Binder mutations at the interface with a Gemmatimonadaceae ubiquitin-like domain

The target was a ubiquitin-like domain-containing protein from Gemmatimonadaceae, possibly a single domain of it, with the sequence: MSGFPNTLRVRPGILSVTPNGAPAVWTLRVQAADAWDAVRVECTPDTTVRAMKQAAMADLLPDIEHHEQYLVKLRGAEIFNEALTLQQAGALNASTLFLTSRRRRPVR

The starting design was an 84-residue minibinder with the sequence: SFAEELNEVDRIISESAFAVVFDPNASPEEKRAAYRAFYLYFGESLSEEQERRIIELAKRNIARGFDYIRFIIELDRLLRELLQ

The two are predicted to dock like this:
Amino acid sequence: MSGFPNTLRVRPGILSVTPNGAPAVWTLRVQAADAWDAVRVECTPDTTVRAMKQAAMADLLPDIEHHEQYLVKLRGAEIFNEALTLQQAGALNASTLFLTSRRRRPVR
Amino acid sequence: SFAEELNEVDRIISESAFAVVFDPNASPEEKRAAYRAFYLYFGESLSEEQERRIIELAKRNIARGFDYIRFIIELDRLLRELLQ
Repeated sequence: MSGFPNTLRVRPGILSVTPNGAPAVWTLRVQAADAWDAVRVECTPDTTVRAMKQAAMADLLPDIEHHEQYLVKLRGAEIFNEALTLQQAGALNASTLFLTSRRRRPVR
Repeated sequence: SFAEELNEVDRIISESAFAVVFDPNASPEEKRAAYRAFYLYFGESLSEEQERRIIELAKRNIARGFDYIRFIIELDRLLRELLQ
């Protein structure tokens, strides 16, 4: 069964989030449990977590007005200071970040 | 490096869970395992030792000829063991 191409992500585009117009040198995946979806974000190590979060949420979760209801995790650890750069928060090129609601739990 | 291995296993887990969830031939139980493994892995803080066990699981599955349903079932079981 060749299920991978039709069962992978449904968002083929890439969001660009670079400070001061700098060229993108990283590509991340940002996943949202609520949307059960992911988007690629091209960025730099100096892109802030907040800038990445805002762009990804505008695409993945456009109906969510209050972004503070969502947190960003890297490998299960919440990034509490969203003013950190992605590099300062411990991300690398090709890292996966996870957007989740503070109030939601996974289905058992 | 360890960081590079973590990035790779993060990708494998994400892609495998998506593959199971959207596989029309996956059972409801298999899809439930994918949802749970996804949330546990990305939503919980794991120690370096726990991450290394997950990396080794991924490596064993690759060596056996990777099967995303088998991997997700084994991952779900491992995560429940590690986090319970």

The site comprised target strands bearing Q31, W36, K73, T96 and F98, together with nearby loops. In binder helix 1, D10 formed a salt bridge with target R75, S14 hydrogen-bonded to target Q31, and F18, V21 and F22 lay against target W36. Helix 2 placed Y35, F38, Y39 and F42 across the surface around target W36 and F98.

All structures and binding changes were computed, not measured. Each mutant was compared with its parent, the best design up to that point.

The first mutant combined S to V at position 14 with E to D at position 51, and its predicted effect on binding was unfavorable. In the parent, S14 hydrogen-bonded to target Q31, and E51 in helix 3 grazed target R75. Valine lacks a hydroxyl and aspartate has less reach, but the mutant could not be placed reliably on the target, so neither explanation could be checked. The parent was kept.

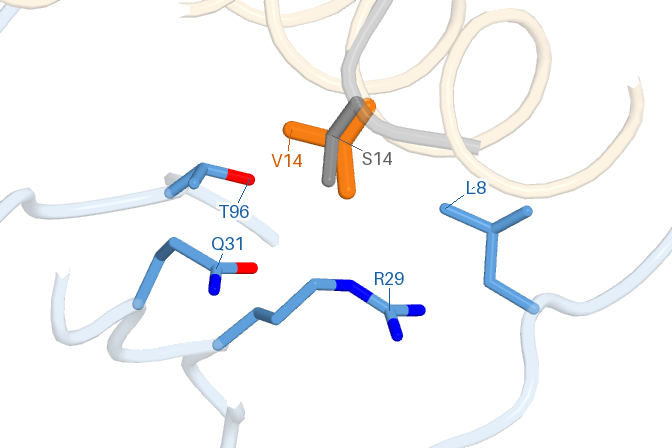
S to V at position 14, with the old side chain in gray, the new one in orange, and target L8, R29, Q31 and T96 in blue. The close-ups each come from a single predicted structure, whose polar contacts are dashed; some don't hold up in repeat predictions, and the text doesn't count them.

Once Y to R at position 35 and F to N at position 38 were introduced, the predicted interaction strengthened greatly. Both helix 2 positions still touched target W36. Position 38 gave up its packing against target Q31 and F98, while binder F18 and F42 gained contact with Q31. The smaller asparagine may have let neighboring rings settle, and arginine can lie favorably against tryptophan, but their contributions were not separated. Both mutations were carried forward.

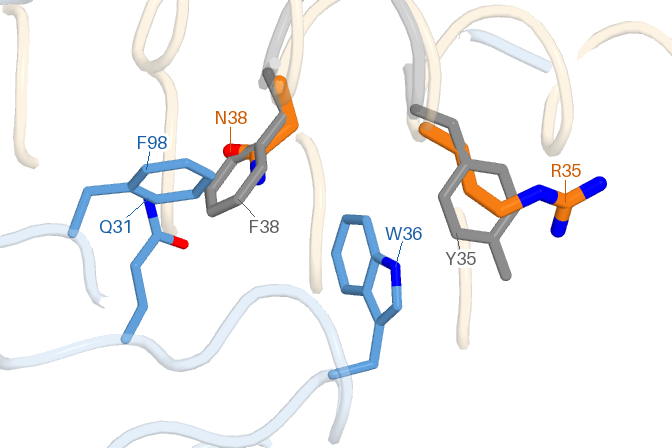
Y to R at position 35 and F to N at position 38, with target Q31, W36 and F98.

With F to W at position 42, binding was predicted to be compromised. In helix 2, F42 had rested against target Q31, T96 and F98. Tryptophan kept T96 and F98 and made a backbone hydrogen bond to target K73, but it lost Q31 and the binder shifted. The larger ring probably did not fit the original arrangement, and F42 was retained.

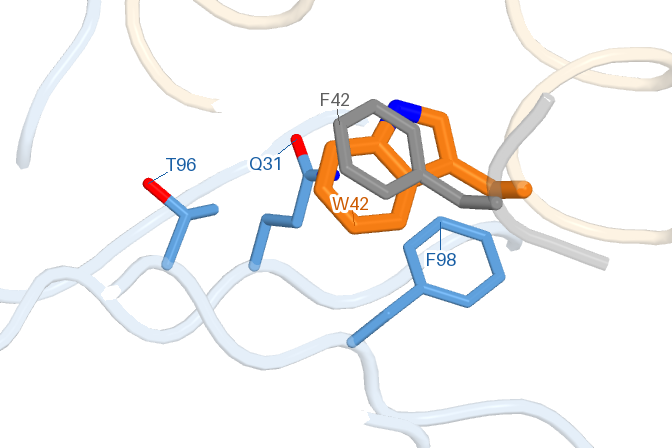
F to W at position 42, with target Q31, T96 and F98.

For G to L at position 43, the computed effect on binding was strongly unfavorable. This helix 2 position kept its backbone hydrogen bond to target K73, and leucine added contact with target F98 and T100, but binder F42 came away from target Q31. A bulky side chain here may have crowded the interface at a cost that outweighed the added packing. Glycine stayed.

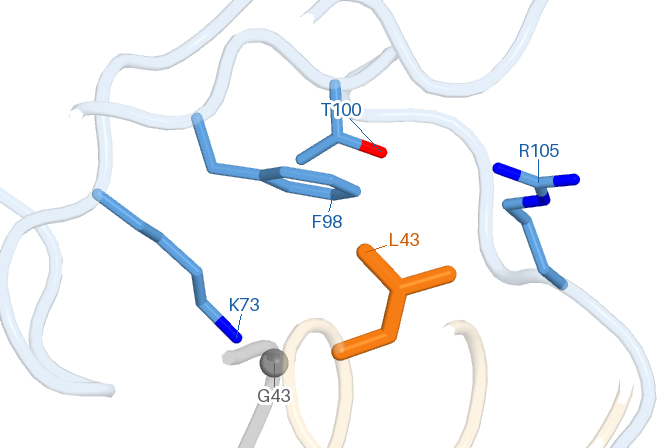
G to L at position 43, with target K73, F98, T100 and R105.

When F to D at position 18 and R to I at position 35 were introduced, the modelled interaction weakened sharply. F18 had spanned target R9, Q31, W36, D37 and A38, whereas aspartate reached only R9, touching it and hydrogen-bonding to its backbone. Isoleucine only brushed target W36, against which R35 had lain. Both mutations thus drew away from W36, a plausible shared cause, and neither was kept.

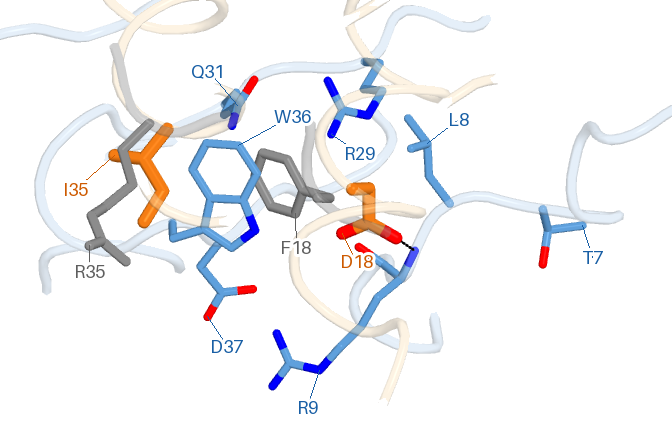
F to D at position 18 and R to I at position 35, with target residues including R9, Q31, W36 and D37.

With S to Q at position 14 and F to R at position 42, binding was expected to be severely compromised. Parent S14 hydrogen-bonded to target R29 and Q31, and F42 covered target Q31, T96 and F98. No dependable complex emerged for the mutant. A positive charge may have been a poor substitute for the ring near target K73, although the glutamine could also have contributed. The parent was unchanged.

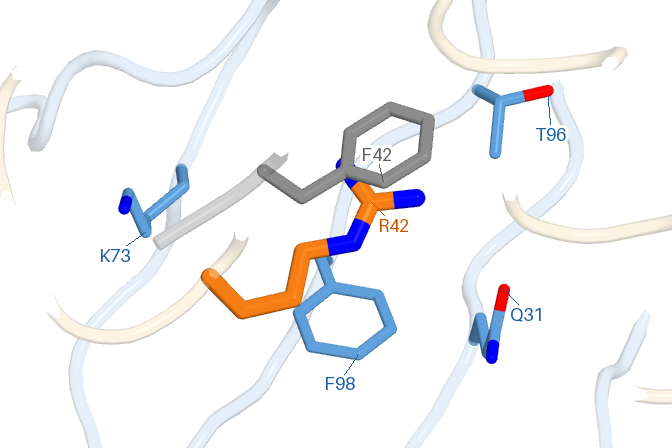
F to R at position 42, with target Q31, K73, T96 and F98.

The predicted effect of S to A at position 14 on binding was favorable. Alanine lost the hydrogen bonds to target R29 and Q31 and only skimmed those residues. Elsewhere, however, target R75 gained a hydrogen bond from binder Y41 and a salt bridge from binder E51. These contacts, or alanine's preference for helices, may have outweighed the lost hydroxyl. This mutant became the parent.

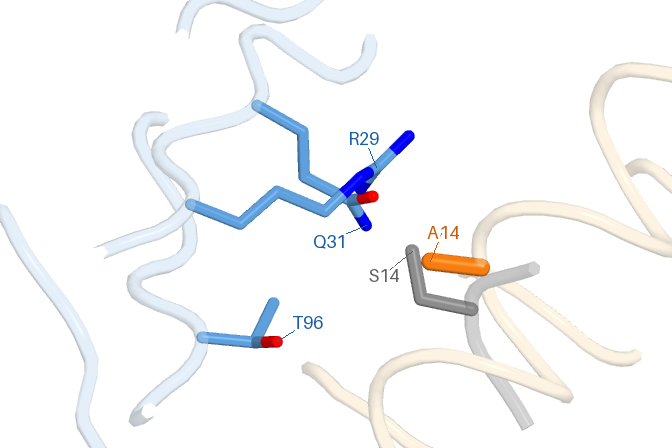
S to A at position 14, with target R29, Q31 and T96.

After F to D at position 22 and D to N at position 67 were introduced, the predicted interaction weakened. F22 in helix 1 had lain against target R9 and W36, whereas aspartate made only marginal contact with R9. Position 67, in a loop, had no persistent target contact in either form. Binder D10 and Y41 also lost their bonds to target R75, suggesting a disturbance beyond the mutated positions. The pair was discarded.

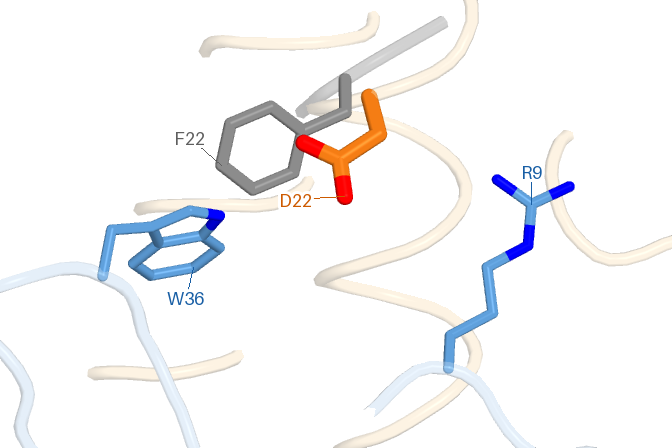
F to D at position 22 in the double mutant, with target R9 and W36.

With F to D at position 22 alone, binding was again predicted to be compromised, so the decline did not require the loop mutation. This time aspartate formed a salt bridge with target R9, but its contact with target W36 was still missing, as were the bonds from binder D10 and Y41 to target R75. The new charge pair apparently did not repay those losses, and the parent was kept.

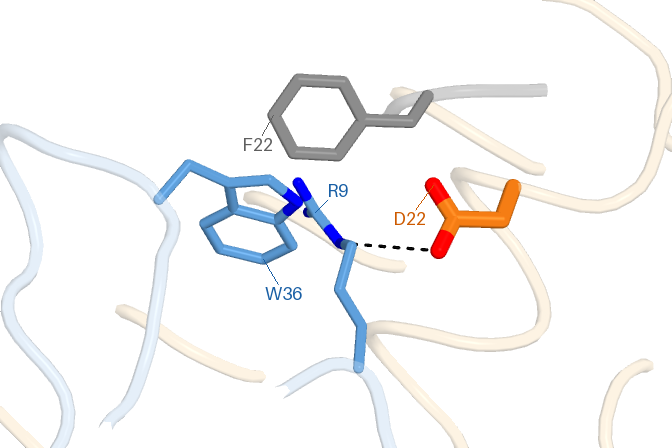
F to D at position 22 as a single mutation, with target R9 and W36.

For A to S at position 14 together with D to N at position 67, the computed effect on binding was favorable. Serine restored the hydrogen bonds to target R29 and Q31, binder E8 gained contact with target M1, and N67 had no steady partner on the target. Serine had earlier ranked below alanine, and this mutant differed from that earlier serine design only at position 67. The comparison pointed to a benefit from N67 that its contacts did not explain. Both mutations were carried forward.

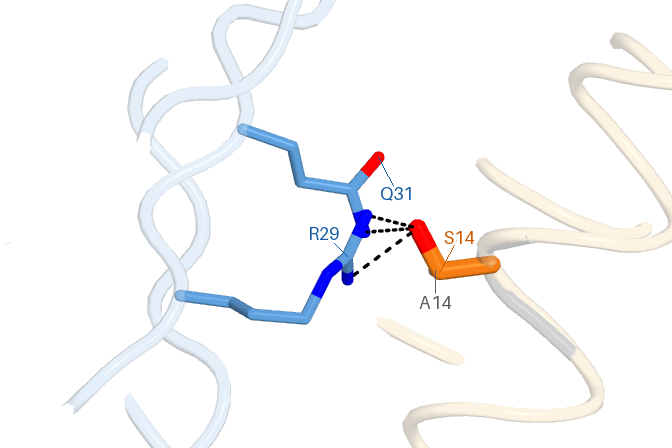
A to S at position 14, with target R29 and Q31.

Once R to W at position 35 and G to H at position 43 were introduced, the modelled interaction weakened greatly. Tryptophan touched target W36 as arginine had. Histidine kept the backbone hydrogen bond to target K73 and reached target F98, while binder Y39 lost target A33 and F98. The resemblance to the leucine mutant suggested crowding at position 43, though a cost at position 35 could not be excluded. Neither mutation was retained.

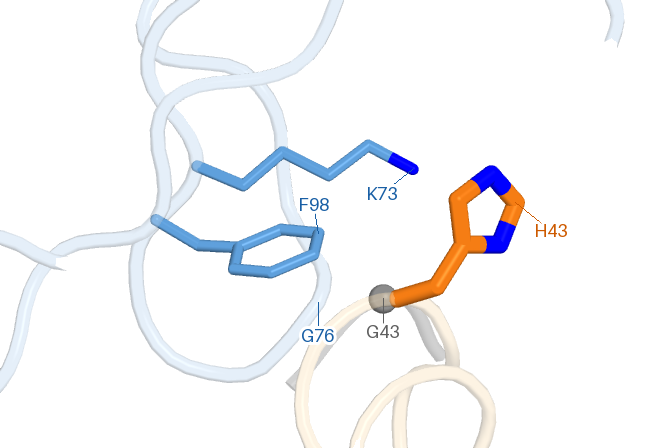
G to H at position 43, with target K73, G76 and F98.

With I to L at position 12 and E to M at position 51, binding was predicted to be badly compromised. Leucine in helix 1 preserved the contacts with target M1 and F4. Methionine, being uncharged, lost the salt bridge to target R75, and the hydrogen bond from binder Y41 to R75 disappeared too. That made position 51 the likelier cause, although it was not tested alone. The parent stood.

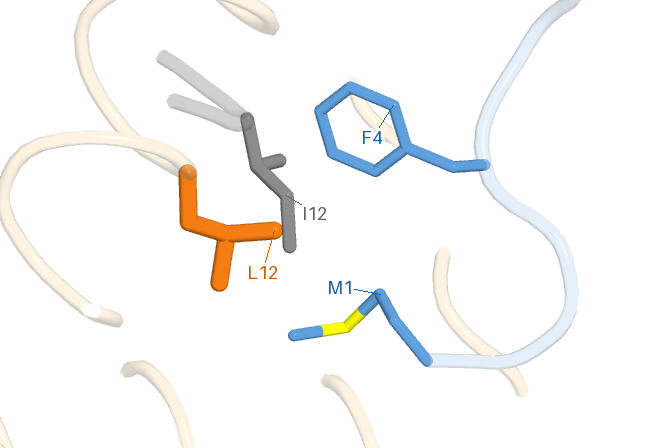
I to L at position 12, with target M1 and F4.

The predicted effect of R to L at position 11 with F to N at position 42 was strongly unfavorable. In the parent, R11 in helix 1 touched target F4, and F42 lay across target Q31, T96 and F98. The mutant's placement was too uncertain to assign contacts. A small polar amide would probably cover that patch poorly, but the loss of the arginine may also have mattered. Both mutations were dropped.

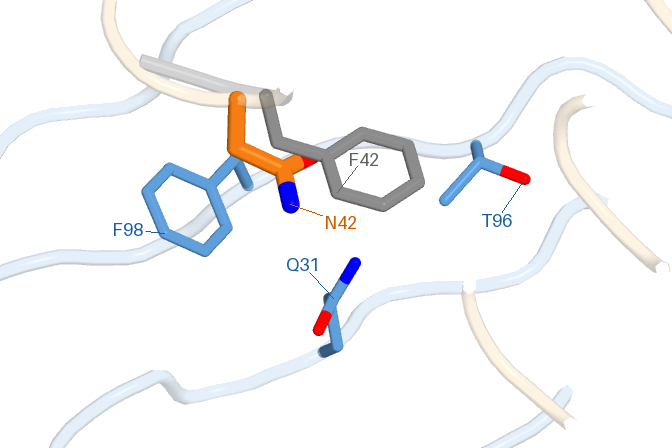
F to N at position 42, with the mutant laid onto the parent's pose beside target Q31, T96 and F98.

When I to L at position 12 and F to Y at position 18 were introduced, the computed interaction weakened. Leucine kept target F4 and exchanged target M1 for P5. Tyrosine retained the ring's contacts, reached target R9, and hydrogen-bonded to target Q31 and the backbone of target A32 and D37, while binder A17 lost target W36. Burying a hydroxyl strips it of water, a cost the new bonds may not have recovered, but the contacts did not settle which mutation was responsible. The parent was kept.

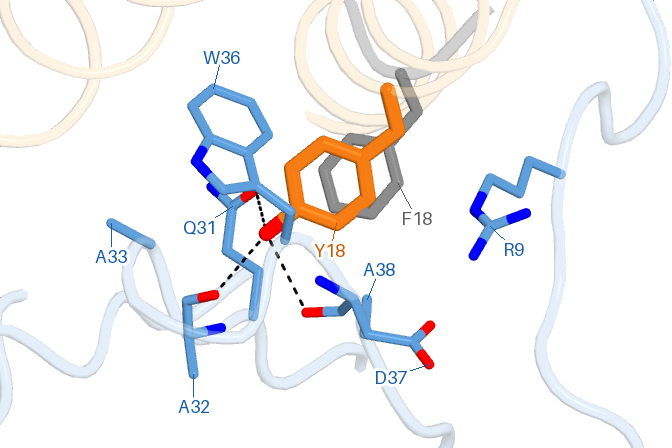
F to Y at position 18, with target residues including R9, Q31, A32, W36 and D37.

With S to M at position 14 and F to L at position 22, binding was predicted to be improved. Methionine replaced the serine hydrogen bonds with packing against target R29, Q31 and A38, and binder R11 also met R29. Leucine lost the contact that F22 had made with target W36 and gained no lasting replacement. The long, flexible methionine may have filled space that serine left open, although neither mutation was isolated. Both were carried forward.

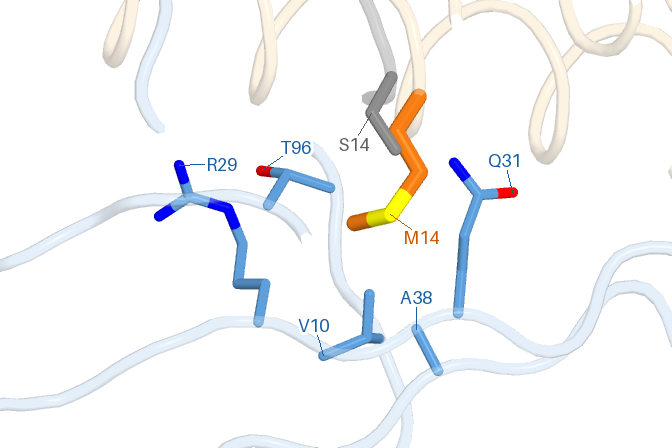
S to M at position 14, with target V10, R29, Q31, A38 and T96.

For D to E at position 10 with M to A at position 14, the predicted effect on binding was strongly unfavorable. Parent D10 formed a salt bridge with target R75, and M14 lay against target R29, Q31 and A38. The mutant gave no trustworthy binding geometry. Because alanine had been tolerated earlier, the longer glutamate may have disturbed the arrangement around R75, though removing the methionine could have added to the loss. The parent was retained.

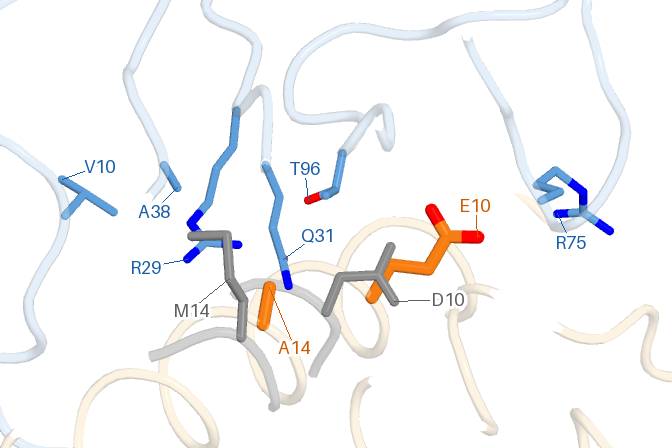
D to E at position 10 and M to A at position 14, with target residues including R29, Q31, A38 and R75.

The best design overall differed from the start by M14, L22, R35, N38 and N67. It was predicted to bind far better than the start, through a confidently modelled interface, and had the sequence: SFAEELNEVDRIIMESAFAVVLDPNASPEEKRAARRANYLYFGESLSEEQERRIIELAKRNIARGFNYIRFIIELDRLLRELLQ

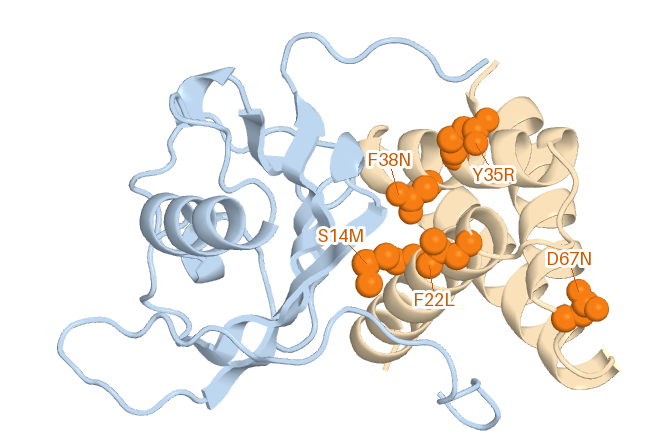
The whole final complex, with the target in pale blue, the binder in pale orange and the side chains that differ from the start as orange spheres.

Taken together, the predictions favored a binder that covered the target strands with closely fitted side chains. Phenylalanine was preferred at position 18, against target Q31, W36, D37 and A38, and at position 42, against target Q31, T96 and F98. Binder Y39, which was never varied, spanned target W36 and F98. Beside target W36, the polar pair R35 and N38 was favored over the original aromatics, with N38 hydrogen-bonding to target Q31 in the final complex. At target R75, the predictions favored aspartate at binder position 10 and glutamate at position 51, supported by a hydrogen bond from Y41. Position 14 accepted alanine, serine or methionine depending on context, and methionine paired with L22 ranked highest.

The predictions argued against bulk in place of binder G43, a larger ring at position 42 and aspartate at position 22. On the less direct evidence of double mutants, they also disfavored more polar replacements for F18 or F42 and changes to the length or charge of the acids facing target R75. Added contacts alone did not ensure better predicted binding, particularly when existing packing or the bonds to R75 were lost in exchange.